The starting design is a 66-residue helical minibinder set against a nuclear transport factor 2 family protein from Gammaproteobacteria.

Target sequence: MTESVRVVENFLTALAARDFSAVRGCLADSGFRYLSPIAQFDNPDDFVTSMEGVGAILHKITVLHRFEDDGLVCHVLDFTVNLETRRTRRTVQLARVRDGKLVELEVIFDATQFNRMVITDESPMP

Starting design: MTPEEMEKVEKMLRRLLAGEMPKNPEDFKEFREVIRILRDAGNKPLLFQVLFAGLMLSDDSDDDDN

Predicted starting complex, target first:
Amino acid sequence: MTESVRVVENFLTALAARDFSAVRGCLADSGFRYLSPIAQFDNPDDFVTSMEGVGAILHKITVLHRFEDDGLVCHVLDFTVNLETRRTRRTVQLARVRDGKLVELEVIFDATQFNRMVITDESPMP
Amino acid sequence: MTPEEMEKVEKMLRRLLAGEMPKNPEDFKEFREVIRILRDAGNKPLLFQVLFAGLMLSDDSDDDDN
Repeated sequence: MTESVRVVENFLTALAARDFSAVRGCLADSGFRYLSPIAQFDNPDDFVTSMEGVGAILHKITVLHRFEDDGLVCHVLDFTVNLETRRTRRTVQLARVRDGKLVELEVIFDATQFNRMVITDESPMP
Repeated sequence: MTPEEMEKVEKMLRRLLAGEMPKNPEDFKEFREVIRILRDAGNKPLLFQVLFAGLMLSDDSDDDDN
């Protein structure tokens, strides 16, 4: 198991345990970036605070597959939450580690229909 | 963020946590208004929570085993 995979899986374990101090400890203090279909962060403290909200409804994270290619770590995850009923979404997580910390985290899931409903161009552009 | 805006946000979040995804044009307007409020306030974590809950409800969750 590479150092990169270990760091990324420590992050996932900490998140699943709702240990947000440990979650924060996995993230680079500078140069950190998060990207997904619904958000982006470059401030690790904002990201951790957002993960606290995820933790409030989180049931479990299931690791289905893991891959690594040239320092890029990829996990296929089932992310299960409680929102009156249990809801599961399959997710791909891409991560890069530098100096023992997560510097890049990209989460990929299908948000096409959701974004059409939420990000409909009604006001921001002329 | 004004107390009135915070109340709208809190009501929307409570609905989402109860499993109530917007389904008609009026509900979507309220959902988008909450998102605009949170973006304008710069409250990224609460914005993420609203978006994440809405996303999780918008998938084929109706077919869940529960």

The binder's third helix supplies most of the interface. Its F48 and F52 settle into a largely hydrophobic surface formed by target residues including I38, F41, V54 and V81. Farther along, binder L55 and M56 lie against target R89, which also forms a salt bridge with binder D59. The binder's second helix rests F28, F31 and R32 on the target helix bearing F114, M117 and V118.

Nothing here is measured: the structures are computed, and each mutation's effect is inferred from how favorable the modelled interface looks. All mutations are in the binder, and each design is compared with the current lead, initially the starting design.

Q: R39K: keep or toss, for predicted binding?

A: Either would do; predicted binding is about the same, so the lead stands. Neither arginine nor lysine at this second-helix position holds a steady contact with the target, and the charge is conserved.

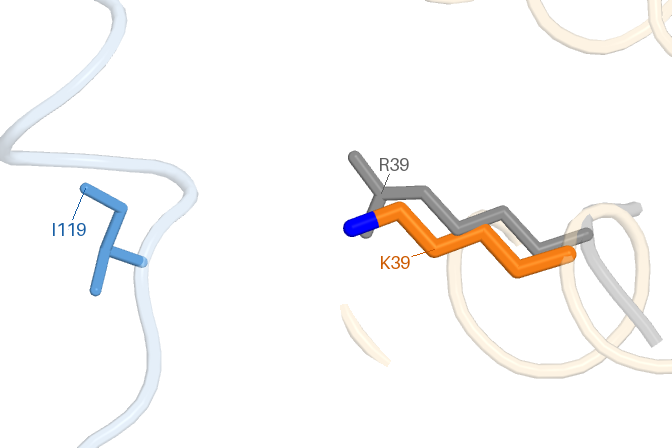
R39K near target I119, with the old side chain in gray, the new one in orange and the target's residues in blue. Only one of the repeated predictions is pictured each time, with dashes for its possible hydrogen bonds; the text follows the consensus of the predictions, so the two can differ.

Q: In which direction does G19N push modelled binding?

A: Downward. The loop glycine only grazes target L83, E84 and R87. Asparagine leans on L83, but contacts slip elsewhere, including binder R32's hydrogen bond to the target M117 backbone. The loop may need glycine's small size or flexibility.

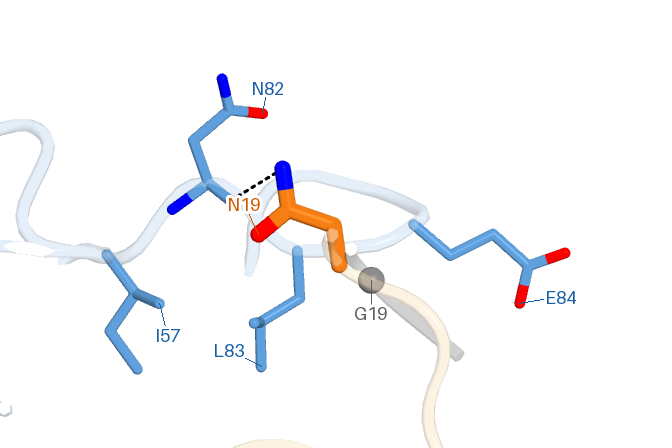
G19N with target I57, N82, L83 and E84, the old binder overlaid on the new pose.

Q: For the A18V/I35V design, what is the direction of any change in expected binding?

A: There is essentially none. Before and after, position 18 in the first helix just brushes target E84, and position 35 in the second just brushes target V118. These modest changes fall at the margins of the interface.

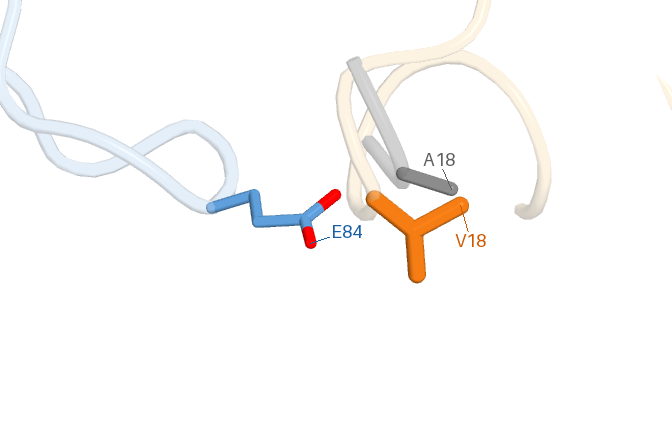
A18V beside target E84.

Q: May I ask whether G19T/R39M is bad news for predicted binding?

A: Yes, very bad news. The binder can no longer be placed on the target with confidence, so there are no new contacts to interpret. A second setback on replacing G19 suggests that the glycine matters, though R39M could share the blame.

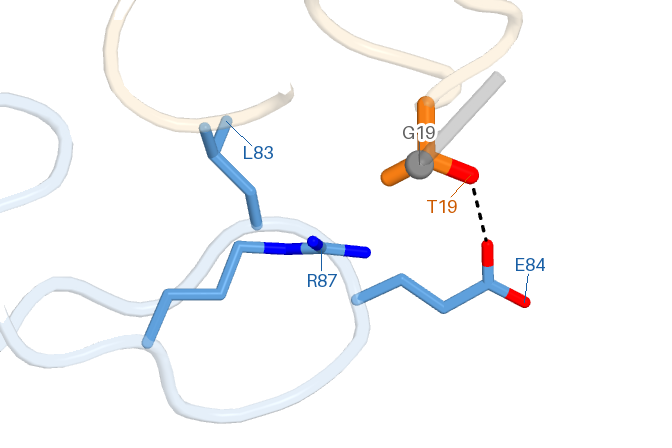
G19T with target L83, E84 and R87.

Q: My budget covers only designs predicted to bind better. Does L51K/L55W qualify?

A: It qualifies; predicted binding goes up, and this becomes the current lead. In the third helix, K51 keeps leucine's contacts with target I38 and F114 and adds a hydrogen bond to the I38 backbone. W55 gives up I38 but lies against target R89, F109, A111 and F114, and hydrogen-bonds to the D110 backbone. Both new side chains combine a nonpolar surface with a hydrogen-bond donor, which plausibly suits a greasy patch edged by backbone carbonyls. This design cannot divide the credit between them.

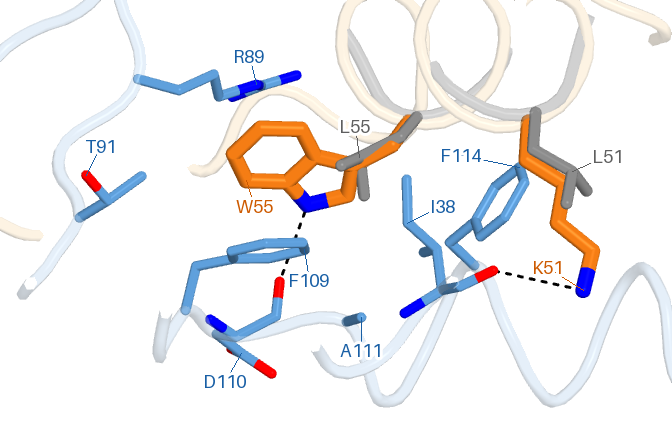
L51K/L55W among target I38, R89, F109, D110, A111 and F114.

Q: Going by modelled binding, do we keep or toss R32L/D60Y?

A: It is a toss-up, and the lead stays. L32 loses arginine's hydrogen bond to the target M117 backbone, but retains V118 and reaches D121. In the binder's tail, Y60 abandons aspartate's salt bridges to target R87 and R89. Apparently those polar contacts can be spared or offset.

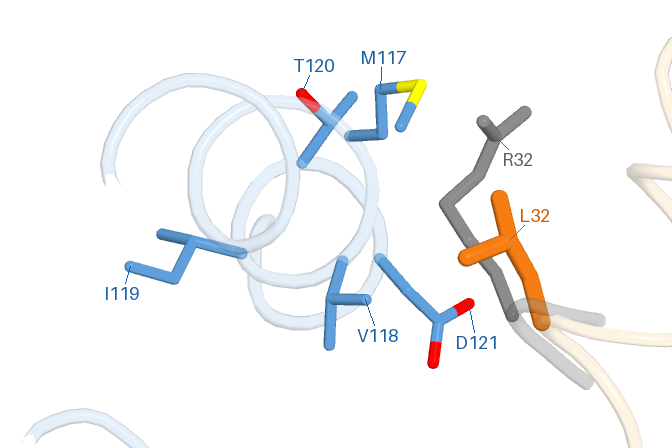
R32L beside target M117, V118, T120 and D121.

Q: Which way does G54N move predicted binding?

A: Sharply downward. This third-helix glycine scarcely meets target F114, whereas asparagine presses against it. Neighboring binder residues lose their hold: W55 on target A111, M56 on R87 and S58 on F114. The likely explanation is too little room for the added side chain.

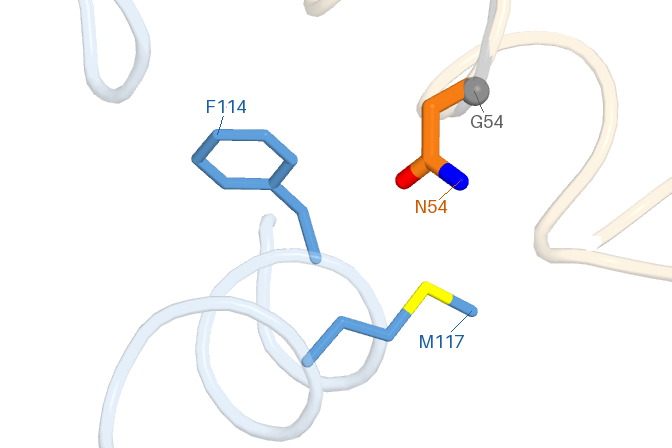
G54N against target F114 and M117.

Q: For M56W, what is the direction of any change in computed binding?

A: Downward. Tryptophan keeps methionine's contacts with target V81, L83, R87 and R89 and extends to F79. However, binder F52 loses target V81, and binder D60 loses its salt bridge to R87. The broad double ring may gain its reach by displacing its neighbors.

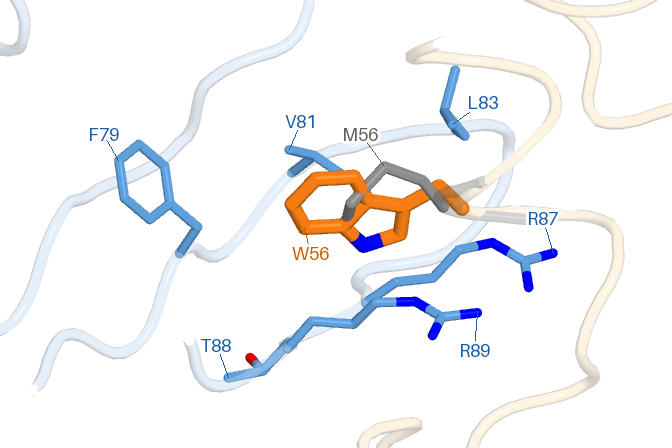
M56W among target F79, V81, L83, R87 and R89.

Q: If you don't mind my asking, is R32Q/L57I bad news for expected binding?

A: Yes, it is expected to weaken. Q32 still hydrogen-bonds to the target backbone, at M117 and V118, but no longer nestles against M117. Near the end of the third helix, I57 keeps target R87 and loses L83. Reduced nonpolar contact could explain the decline, but neither mutation is tested alone.

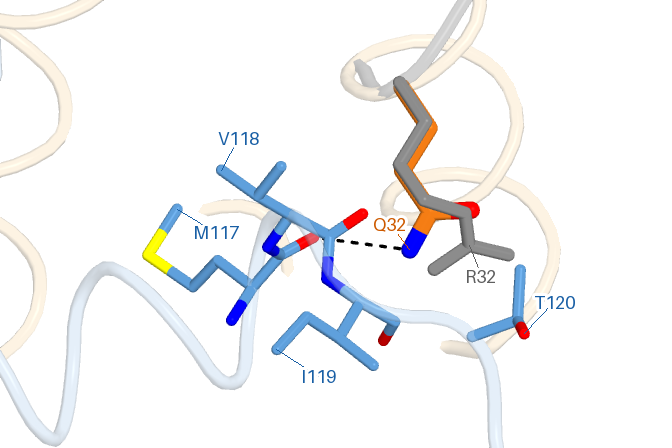
R32Q with target M117, V118, I119 and T120.

Q: I can pay only for gains in predicted binding. Does L57E/D60T make the cut?

A: It doesn't; predicted binding falls. E57 stays against target L83 and forms a salt bridge with R87, while T60 gives up the bridges to R87 and R89. Since D60 seemed dispensable earlier, the cost may come from putting a charge beside hydrophobic L83, though that remains an inference.

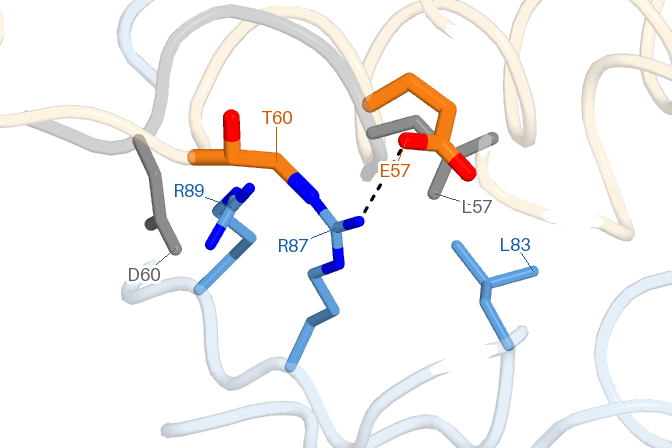
L57E/D60T with target L83, R87 and R89.

Q: R32W/D59R: keep or toss, as far as predicted binding goes?

A: Toss; it worsens. W32 retains target V118 but loses M117, hydrogen bond included. R59, just past the third helix, forms a salt bridge with target D110, yet also lies against positively charged R89. Either that repulsion or the loss at M117 might outweigh the new bridge.

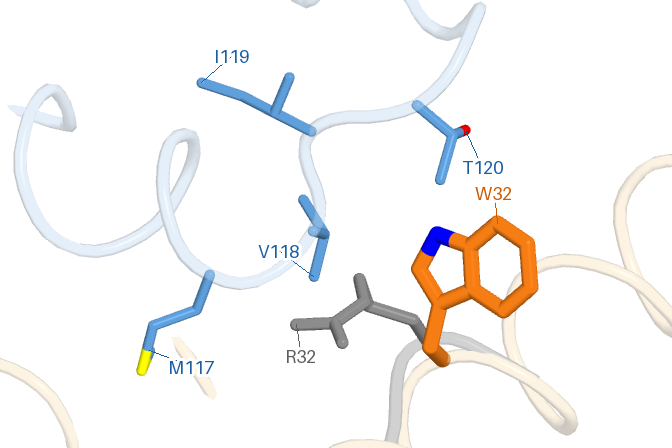
R32W beside target M117, V118, I119 and T120.

Q: Where does I35W push modelled binding?

A: Nowhere much. Tryptophan spans target F114 and V118, where isoleucine hardly reached V118. Meanwhile binder K51 loses its hydrogen bond to target I38, and binder W55 loses A111. The gains and losses appear to cancel.

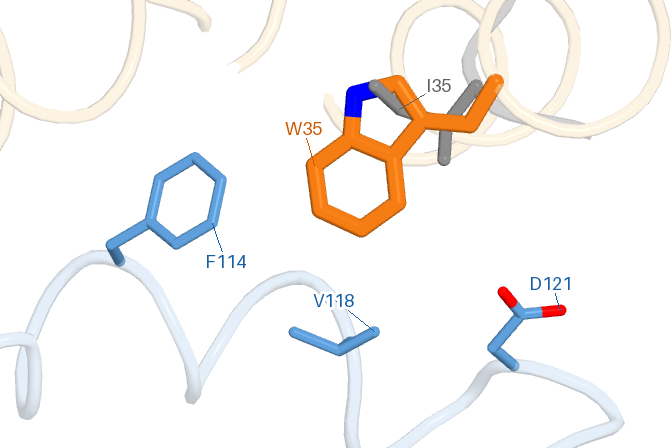
I35W with target F114, V118 and D121.

Q: For A18V/D60E, what is the direction of any change in predicted binding?

A: No clear change. V18 again only skims target E84. E60 keeps the negative charge but drops the salt bridges to target R87 and R89, further evidence that they contribute little.

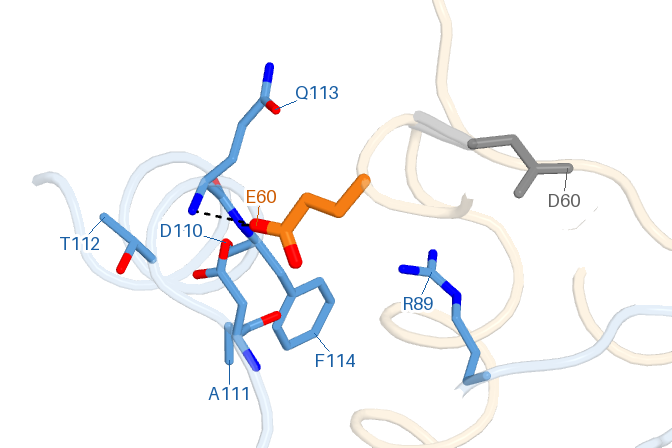
D60E near target R89, D110 and Q113, the old binder overlaid on the new pose.

Q: Might I ask whether K44L is bad news for computed binding?

A: No, it is very good news, and K44L joins L51K/L55W in the current lead. At the start of the third helix, lysine touched target F41 and hydrogen-bonded to the Q40 backbone. Leucine instead rests on target D46 and S50. Binder Q49 now engages target G53 and I57, and the binder L17 backbone hydrogen-bonds to that of target E84, although W55 and M56 shed some contacts. A shorter, uncharged side chain may let the binder seat better along this target helix.

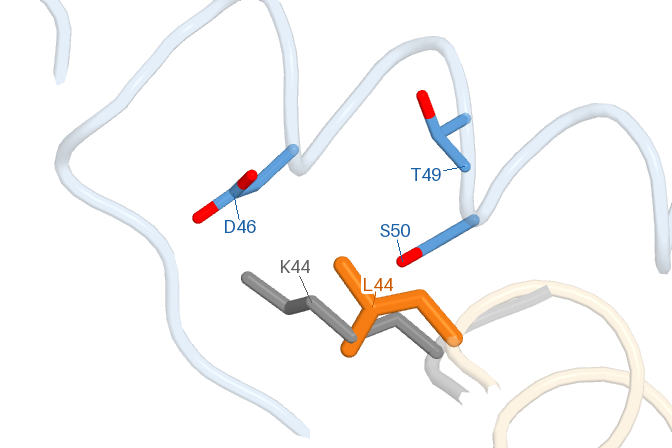
K44L with target D46, T49 and S50, the old binder overlaid on the new pose.

Q: There is money only for better predicted binding. Does A18Y/R32V qualify?

A: It doesn't; predicted binding drops steeply. Y18 adds bulk while still only grazing target E84. V32 touches target D121 but forfeits arginine's contacts with M117, V118 and T120. Binder L44 also loses target D46, suggesting a wider shift that either mutation could cause.

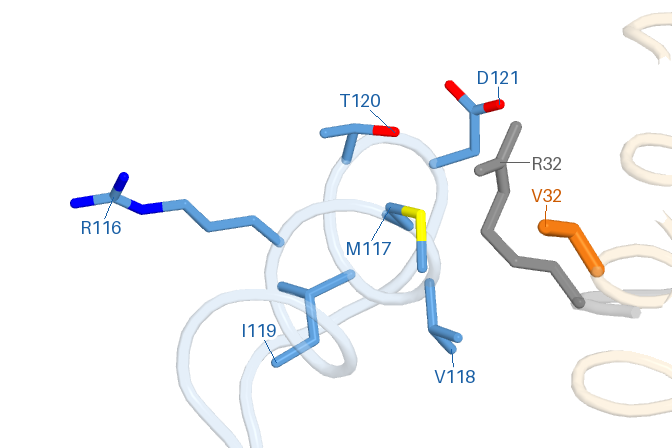
R32V with target M117, V118, T120 and D121.

Q: On expected binding, is M56F/D65Y one to keep or to toss?

A: Either; it is about level, so the lead is unchanged. F56 preserves methionine's contacts with target V81, R87, T88 and R89, and adds F79 and a backbone hydrogen bond to R89. Y65, in the tail, finds no lasting partner. A single ring seems to fit at 56, without evident benefit.

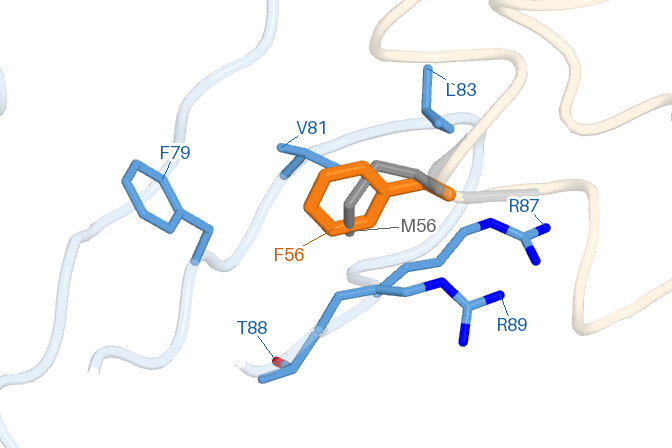
M56F among target F79, V81, R87, T88 and R89.

Q: In which direction does M21V/D59E send predicted binding?

A: Downward. In the loop after the first helix, the shorter V21 no longer reaches target M117. E59 still touches target R89 but loses the salt bridge and brings its negative charge close to target D110. Both changes are plausible liabilities.

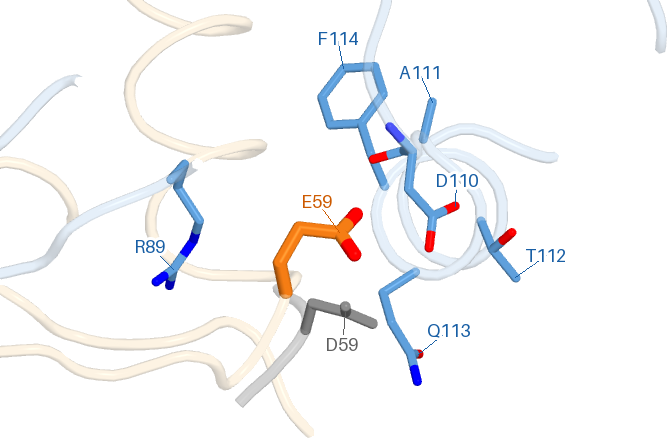
D59E with target R89, D110 and Q113.

Q: For L17M, what is the direction of any change in modelled binding?

A: Steeply downward. Methionine at this first-helix position reaches target I57, but the backbone hydrogen bond to target E84 disappears, as does binder Q49's bond to target G53. Leucine's branched shape may hold the binder in register, though the contacts do not fully explain so large a drop.

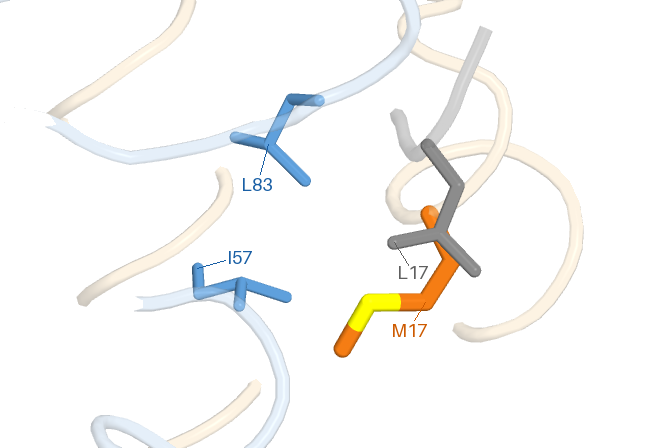
L17M with target I57 and L83.

Q: Could you tell me whether K51L is bad news for predicted binding?

A: Yes, it declines. The restored leucine cannot donate a hydrogen bond to the target I38 backbone and makes only glancing contact with I38 and F114. Binder F52 loses I38 too. This reversal isolates K51 and shows that the prediction favors it in the current lead.

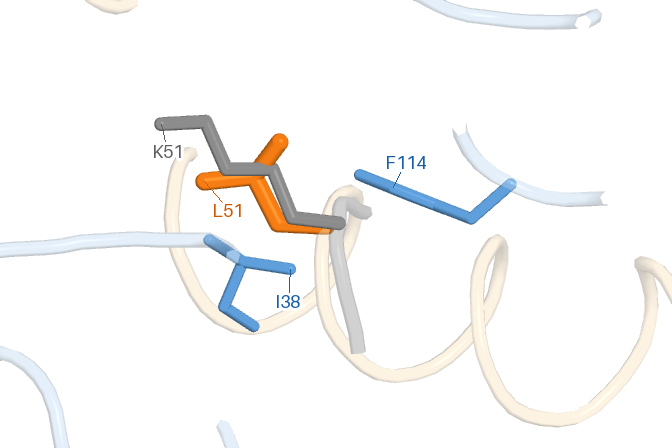
K51L between target I38 and F114.

The best design overall carries K44L/L51K/L55W. It is predicted to bind far better than the starting design, with a confidently modelled interface.

Final design: MTPEEMEKVEKMLRRLLAGEMPKNPEDFKEFREVIRILRDAGNLPLLFQVKFAGWMLSDDSDDDDN

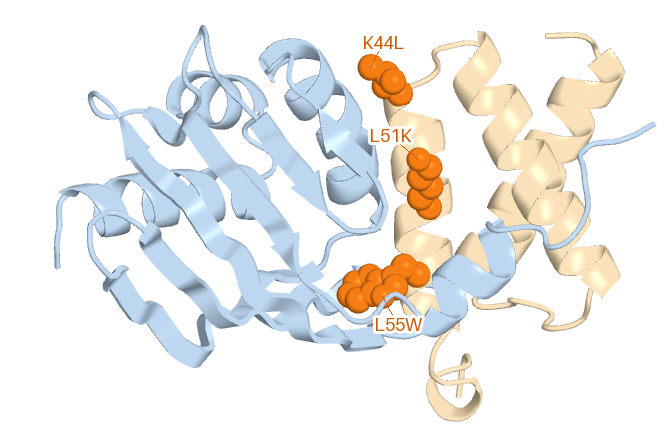
The whole final complex, with the target in pale blue, the binder in pale orange and the side chains that differ from the start as orange spheres.

For this target, the predictions favor a helix that lays aromatic residues, binder F48 and F52, on the hydrophobic surface around target I38, V54 and V81, although neither position was varied. They favor leucine at 44 against target D46 and S50, and lysine at 51 to cover target I38 while bonding to its backbone. Tryptophan at 55 fits between target R89, F109 and F114, but its own contribution was never isolated. Position 56 accepts methionine or phenylalanine. Binder F28 and F31 cover the target's F114–V118 stretch, and M21, R32, L57 and D59 are safest retained, on evidence from paired mutations only.

The predictions argue against replacing G19, G54 or L17, and against tryptophan at 56. Extra contacts that dislodge neighboring ones bring no predicted gain, and the tail's salt bridges from position 60 appear to matter little.